Mutating a minibinder against a Clostridium helix-turn-helix domain

The surface this binder covers is a small patch formed by two neighboring helices and their adjoining loops. It offers an exposed tyrosine, a few aliphatic side chains, several polar groups and a positively charged edge of lysines. The target is a transposase IS30-like HTH domain-containing protein from Clostridium, and the sequence used here may represent only one domain of it.

Target sequence: MYHSNINTESRKNKHLNYEERITIQLRLKDGLTPYKIAKELGRPINTILNEIRRGTTTQIKQGNNVEVYLADTGEDVYKKASFKFLSYF

The starting design is a helical minibinder of 74 residues: SLEATLQMFEQMLNEMYEDVEKSDDYEEMASVMKFGKMLHGHILDAAEKFPGHPAIEKLIRLFAELVALFNAKN

Structure prediction before any mutation:
């Protein structure tokens, strides 16, 4: 319902806003690939892939490491990566 | 993880193939191929880092199949 009816205008070359990151989170939980998400949002696939990498964190569930994407994690990692990106790369 | 990433790439290539297969609109198919070209770069990067990896070799074949389908229809 909600996720199937939302097509935003193209936002090429712009940072993902919070609504877009929440959409990514919801679609990933629904099992959609970054390809389908990129088409829905009108964004380049690399933008979606980079955000998933930045927002994915490891959680311990039932004693196992599980990778989980969270929209808030993507925001936090982006801010930290901006500082450390200048010092790491 | 690498394995999860490669499985995701495979699913995306299958979805691209289906979208090109079902389409009669050149602009739609061309748009799909733009996504495919970007993913192809990531596949080649992975192939360089992990030579001979079976899942990566499969991805290379799947991308070639996607290109062949696009060319056959256009």
């Amino acid at each position: 319902m909600y996720h199937s009816n939302i097509n935003t205008e193209s936002r090429k070359n712009k940072h993902l806003n919070y609504e877009e990151r929440i959409t990514i989170q919801l679609r990933l939980k629904d099992g959609l690939t970054p390809y389908k998400i990129a088409k829905e949002l009108g964004r380049p696939i690399n933008t979606i892939l980079n955000e998933i990498r930045r927002g994915t964190t490891t959680q311990i569930k039932q004693g196992n490491n599980v990778e989980v994407y969270l929209a808030d994690t993507g925001e936090d990692v982006y801010k930290k990566a901006s500082f450390k990106f200048l010092s790491y790369f | 993880s690498l394995e999860a990433t490669l499985q995701m790439f495979e699913q995306m290539l299958n979805e691209m193939y289906e979208d090109v297969e079902k389409s009669d609109d050149y602009e739609e198919m061309a748009s799909v191929m733009k996504f495919g070209k970007m993913l192809h770069g990531h596949i080649l990067d992975a192939a360089e880092k992990f030579p001979g990896h079976p899942a990566i070799e499969k991805l290379i074949r799947l991308f070639a199949e996607l290109v062949a389908l696009f060319n056959a229809k256009n």

Nothing here comes from an experiment: every structure and every verdict on binding is computed.

The binder's first helix lays Met8, Gln11, Met12, Glu15, Met16 and Asp19 along the target's stretch from Thr33 to Lys39. Its second helix uses Phe35, Met38 and His42 to extend the footprint to the target's Ile45 and Asn46. Mutations always refer to the binder. Each variant is made from, and compared with, the working design, meaning the best design so far, which at first is the starting sequence.

The first variant is E15Y. The binder's Glu15 hydrogen bonds to the target's Thr33 and lies against Thr33, Tyr35 and Lys36. The mutation is predicted to destabilize the complex greatly. No reliable binding arrangement emerges, so the tyrosine's contacts cannot be described. A bulky, neutral ring is probably a poor substitute for a flexible acid between a hydroxyl group and a lysine.

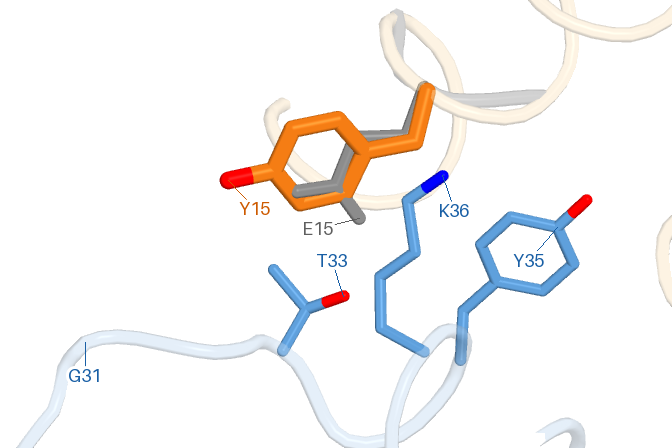
E15Y laid onto the earlier design's pose near target Gly31, Thr33, Tyr35 and Lys36, with the old side chain gray, the new one orange and the target's residues blue. Each close-up shows one of several predicted models, with close polar atoms joined by dashes; the text follows the consensus of the predictions, so the two can differ.

E15I puts a branched hydrocarbon in place of the same glutamate and its hydrogen bond to target Thr33. Predicted binding weakens sharply, and the binder finds no dependable position. Isoleucine can cover nonpolar surface, but its side chain cannot accept a hydrogen bond, which may be part of the problem.

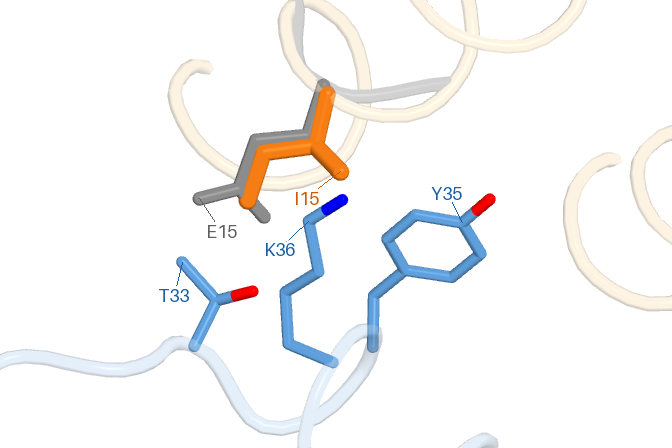
E15I overlaid on the earlier pose, with target Thr33, Tyr35 and Lys36.

One helical turn along, D19T replaces an aspartate that rests against and hydrogen bonds to the target's Tyr35, while forming salt bridges with Lys36 and Lys39. This is predicted to weaken binding severely. The model gives no trustworthy placement. Threonine keeps a polar group but has no charge to pair with the lysines, and its branched side chain is less suited to a helix.

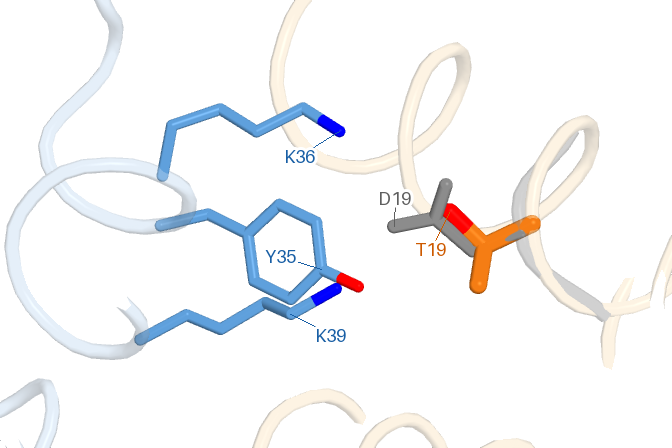
D19T overlaid on the earlier pose, with target Tyr35, Lys36 and Lys39.

E15S shortens the binder side chain that spans target Thr33, Tyr35 and Lys36 to a small alcohol. A large destabilization of the complex is predicted, with no well-defined docking. Serine can form hydrogen bonds, but it probably lacks the reach of glutamate, and it carries no charge.

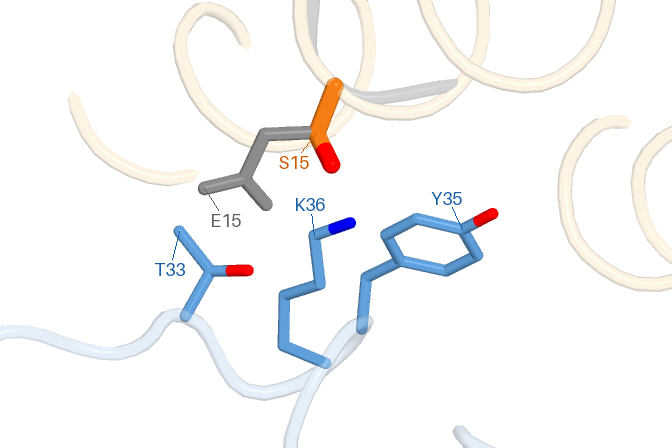
E15S superimposed on the earlier pose beside target Thr33, Tyr35 and Lys36.

E15Q/M16E turns the partner of target Thr33 into an amide and puts an acid in place of the binder's Met16, which leans on target Tyr35. Together they are predicted to weaken binding greatly. The arrangement of the chains becomes uncertain. Moving the negative charge one residue along evidently does not preserve the modelled interface, though the cost of losing it at 15 cannot be separated from that of adding it at 16.

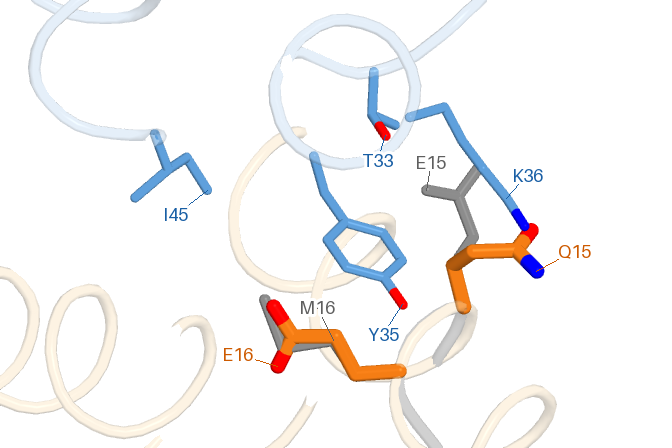
E15Q/M16E on the earlier pose, with target Thr33, Tyr35, Lys36 and Ile45.

E15R reverses the charge of the glutamate that sits against target Thr33, Tyr35 and Lys36. The complex is predicted to be far less stable, and no credible binding mode appears. Arginine donates hydrogen bonds where glutamate accepts them, and it would bring a positive charge close to the target's Lys36.

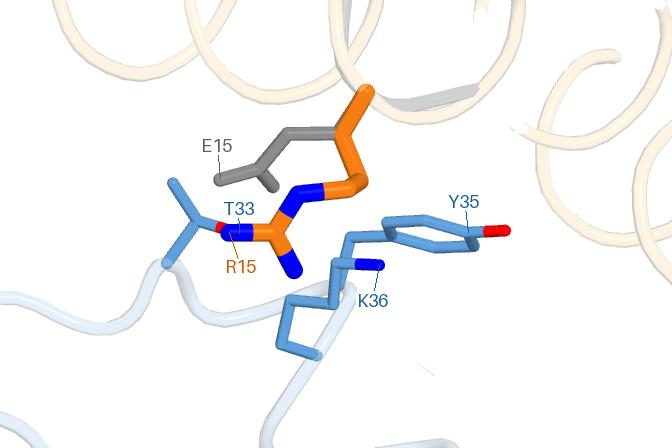
E15R on the earlier pose, next to target Thr33, Tyr35 and Lys36.

E15M/D19V makes two binder acids hydrophobic, one that bonds to target Thr33 and one that bonds to Tyr35, Lys36 and Lys39. Binding is predicted to weaken drastically. Again the binder cannot be placed reliably. The shares of the two mutations are unknown, but the pair removes charge and hydrogen bonding from a region that seems to need them.

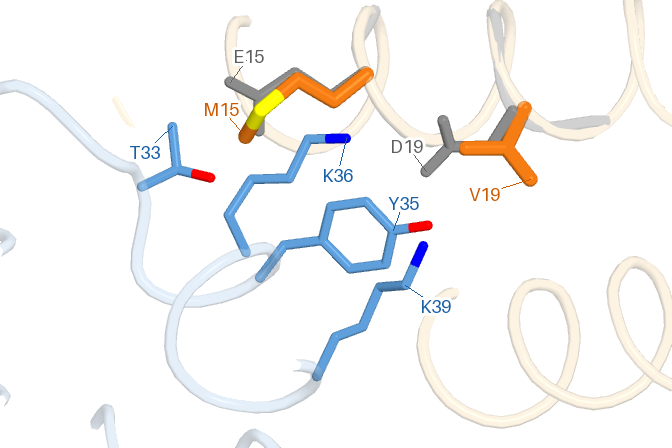
E15M/D19V overlaid on the earlier pose, with target Thr33, Tyr35, Lys36 and Lys39.

On the binder's second helix, M38Q changes a methionine that touches the target's Ile45 and Asn46. The mutation is predicted to stabilize the complex, and this variant becomes the working design. The glutamine lies against target Pro44 and hydrogen bonds to the backbone of Ile45 and Asn46. Those residues begin a helix, where backbone NH groups lack their usual partners, so an amide of about methionine's length plausibly helps by capping them.

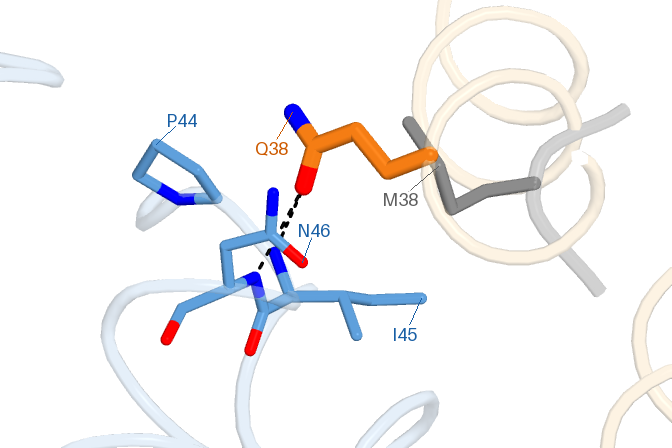
M38Q with target Pro44, Ile45 and Asn46.

Q38N keeps the amide but removes a methylene from the side chain that meets target Pro44 and the backbone of Ile45 and Asn46. The prediction is for weaker binding. Asparagine only grazes Ile45 and Asn46, apparently too short to make the same bonds and offering little nonpolar contact in exchange.

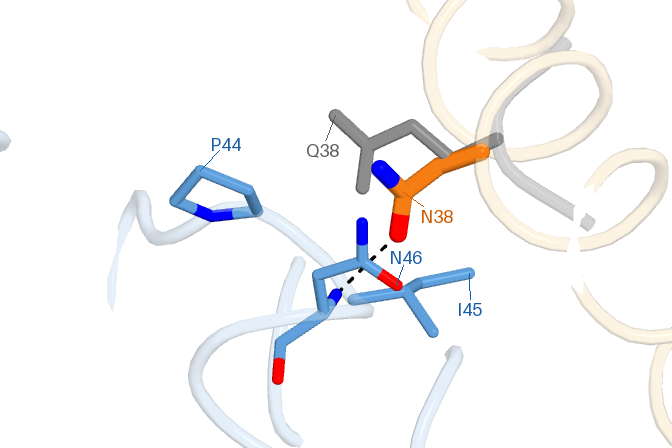
Q38N beside target Pro44, Ile45 and Asn46.

E15Y is now made in the design carrying Gln38, where the binder's Glu15 still bonds to target Thr33 and touches Tyr35 and Lys36. It is predicted to destabilize the complex greatly, and once more the docking is unresolved. The gain on the second helix does not seem to compensate for replacing this glutamate.

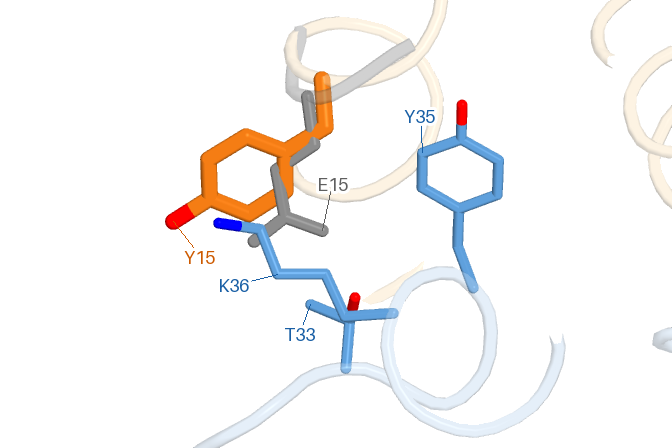
E15Y with target Thr33, Tyr35 and Lys36.

Q38V exchanges the glutamine, with its contact to target Pro44 and its backbone bonds to Ile45 and Asn46, for a small hydrophobic residue. Predicted binding is essentially unchanged, and the working design keeps glutamine. Valine simply nestles against Ile45. The backbone bonds are therefore dispensable in the model, and a compact nonpolar contact seems to serve about as well.

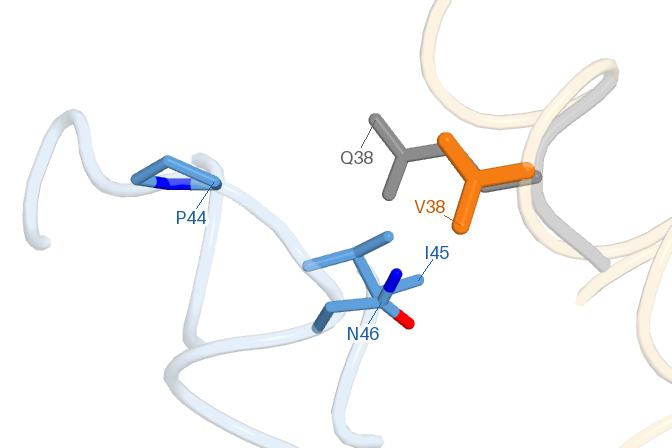
Q38V near target Pro44, Ile45 and Asn46.

F35D replaces the binder's Phe35, whose ring touches the target's Tyr35, Ala38, Lys39 and Ile45. This is predicted to strengthen binding, and the mutation joins M38Q in the working design. The aspartate retains contact with only Tyr35 and Ile45. Elsewhere, the backbone of binder Ser1 gains a hydrogen bond to target Glu67, and binder Gln38 settles against Ile45. Meanwhile binder Met12 loses a contact with Ile45, and Asp19 loses its salt bridge to Lys36. These exchanges do not clearly explain the gain, although removing a large rigid ring may let the helices seat more comfortably.

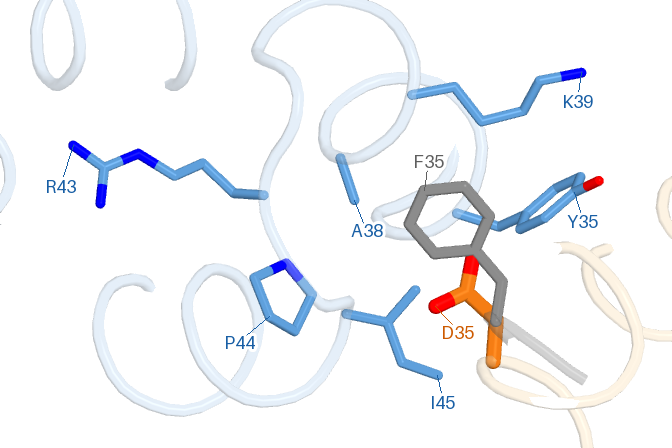
F35D among target Tyr35, Ala38, Lys39, Arg43, Pro44 and Ile45.

E15A trims the glutamate that contacts target Thr33, Tyr35 and Lys36 to a methyl group. A steep loss of stability is predicted for the complex. Alanine touches only Tyr35, binder Gln11 leaves Thr33, and Gln38 loses its bond to the Ile45 backbone. Binder Met8 and Met12 do reach target Leu49, and Asp19 regains Lys36, but that is not enough. Since alanine adds no bulk and suits a helix, the result suggests that glutamate's own interactions matter.

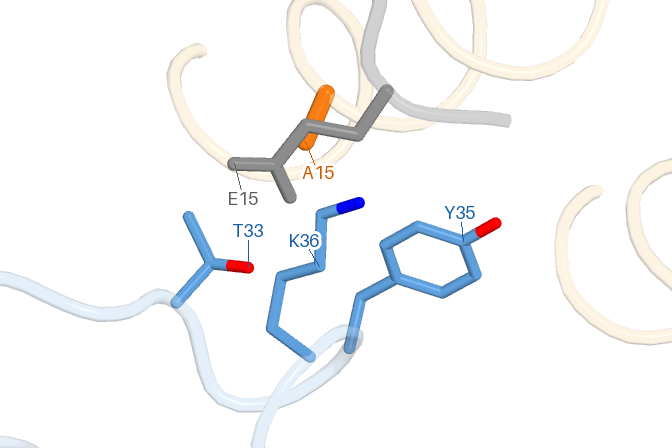
E15A with target Thr33, Tyr35 and Lys36.

E15N/D35S alters both the binder's hydrogen-bond partner for target Thr33 and the aspartate lying against target Tyr35 and Ile45. The pair is predicted to weaken binding greatly. Asparagine still bonds to Thr33 and touches Tyr35 and Lys36, while serine keeps only Tyr35. The binder shifts, and its Ser1 and Gln11 lose their contacts with target Glu67 and Thr33, respectively. Neither mutation can be blamed alone, but keeping a bond to Thr33 is not sufficient here.

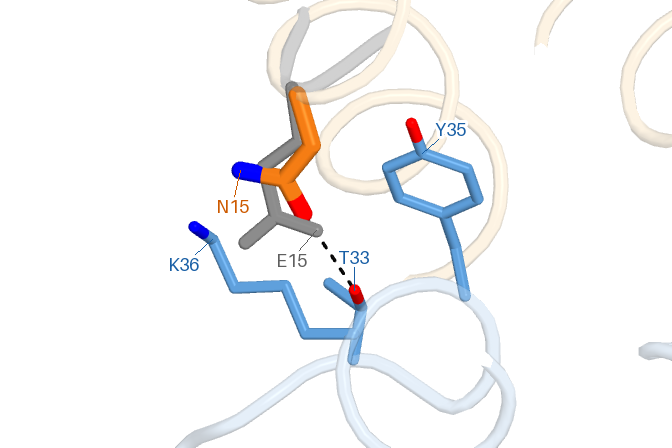
E15N with the old binder laid onto the new pose, beside target Thr33, Tyr35 and Lys36.

M12L swaps one hydrophobic residue for another where the binder's first helix covers target Thr33, Pro34 and Tyr35. The complex is predicted to be destabilized. Leucine touches the same residues, but other contacts change. Binder Asp35 leaves Tyr35 and bonds to the Ile45 backbone, Gln38 loses its bond there, and Ser1 lets go of target Glu67. The branched leucine may fit this surface less easily than the pliable methionine, nudging the rest of the binder.

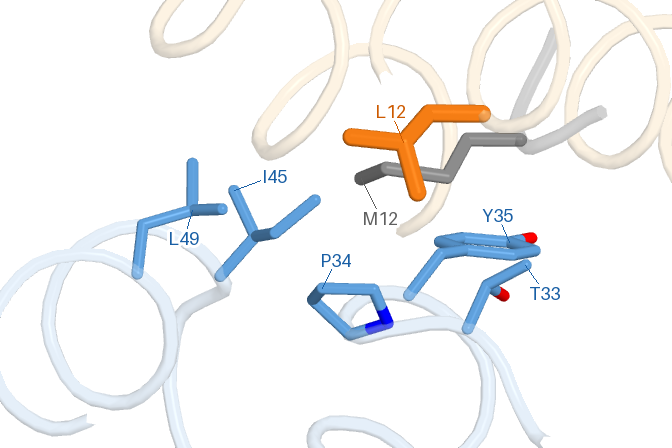
M12L with target Thr33, Pro34, Tyr35, Ile45 and Leu49.

M16F puts an aromatic ring in place of the binder methionine resting on target Tyr35. It is predicted to weaken binding by a large margin. The phenylalanine reaches both Tyr35 and Ile45, yet binder Asp35 loses its contact with Tyr35, and Gln38 its bond to the Ile45 backbone. The ring probably crowds the space between the binder's helices, so its added contact comes at its neighbors' expense.

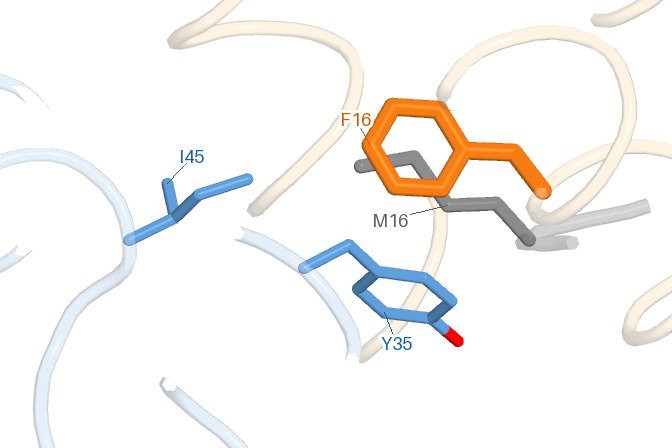
M16F next to target Tyr35 and Ile45.

D35M gives the binder a flexible hydrophobic side chain where aspartate touches target Tyr35 and Ile45. The predicted stability of the complex stays about level, so aspartate remains. Methionine keeps those contacts and adds Lys39. Binder Leu2, Met8 and Phe9 also meet target Tyr88, Phe85 and Phe89, respectively, while Ser1 loses Glu67. As a neutral residue does about as well, the advantage of aspartate over phenylalanine may owe more to shape than to charge.

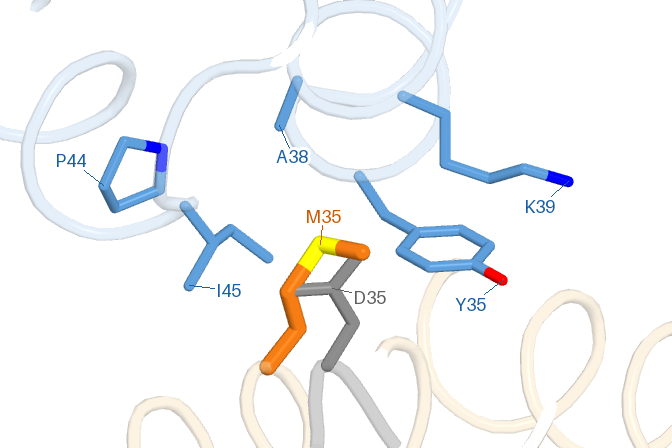
D35M among target Tyr35, Ala38, Lys39, Pro44 and Ile45.

F9Y/F63Y adds a hydroxyl to phenylalanines on the binder's first and third helices, neither of which touches the target consistently. The pair is predicted to stabilize the complex and is taken into the working design. Neither tyrosine makes a lasting target contact either, so the interface does not explain the gain. An effect on the binder's own fold is possible, and neither mutation can be credited alone.

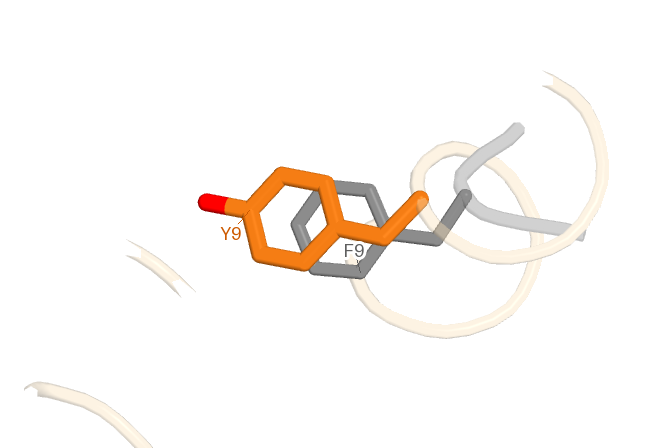
F9Y, with no target residue close enough to be drawn.

The best design overall carries F9Y/F35D/M38Q/F63Y. It is predicted to bind much more strongly than the starting design, and its interface is modelled with confidence.

Final sequence: SLEATLQMYEQMLNEMYEDVEKSDDYEEMASVMKDGKQLHGHILDAAEKFPGHPAIEKLIRLYAELVALFNAKN

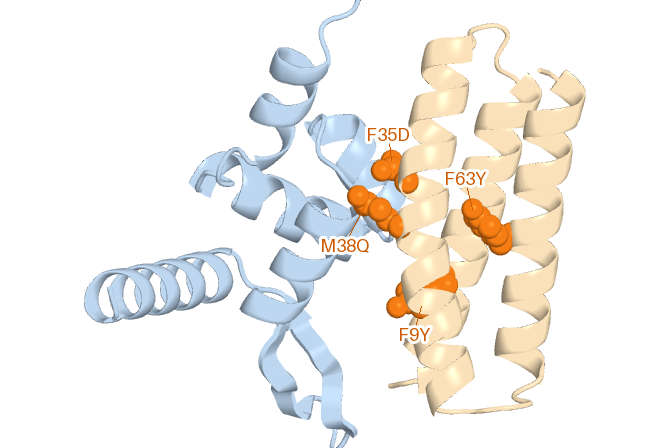
The whole final complex, with the target pale blue, the binder pale orange and the side chains that differ from the start as orange spheres.

For this target, the predictions favor a binder that surrounds the target's Tyr35 and presents acids toward its lysines. Glutamate at binder position 15 stands out, bonding to target Thr33 while lying against Tyr35 and Lys36. Every variant that replaces it fares far worse. Aspartate is favored at 19, where it joins target Tyr35 and Lys39 in the final model, though only threonine is tested there in isolation. Flexible methionines suit positions 12 and 16, over target Pro34 and Tyr35, better than leucine at 12 or phenylalanine at 16. Binder Met8, Gln11 and His42 complete the interface at target Pro34, Thr33 and Asn46, respectively, but are never varied.

The second helix allows more choice. The predictions favor aspartate or methionine over phenylalanine at binder position 35. At 38 they favor either a glutamine that reaches the backbone at the start of the target's helix or a valine against its Ile45, and disfavor the shorter amide of asparagine. Tyrosines at 9 and 63 are favored as a pair, for reasons the contacts do not reveal. The main things to avoid are removing the acids at 15 and 19 and crowding the target's Tyr35 with aromatic rings, since more contact does not by itself mean stronger predicted binding.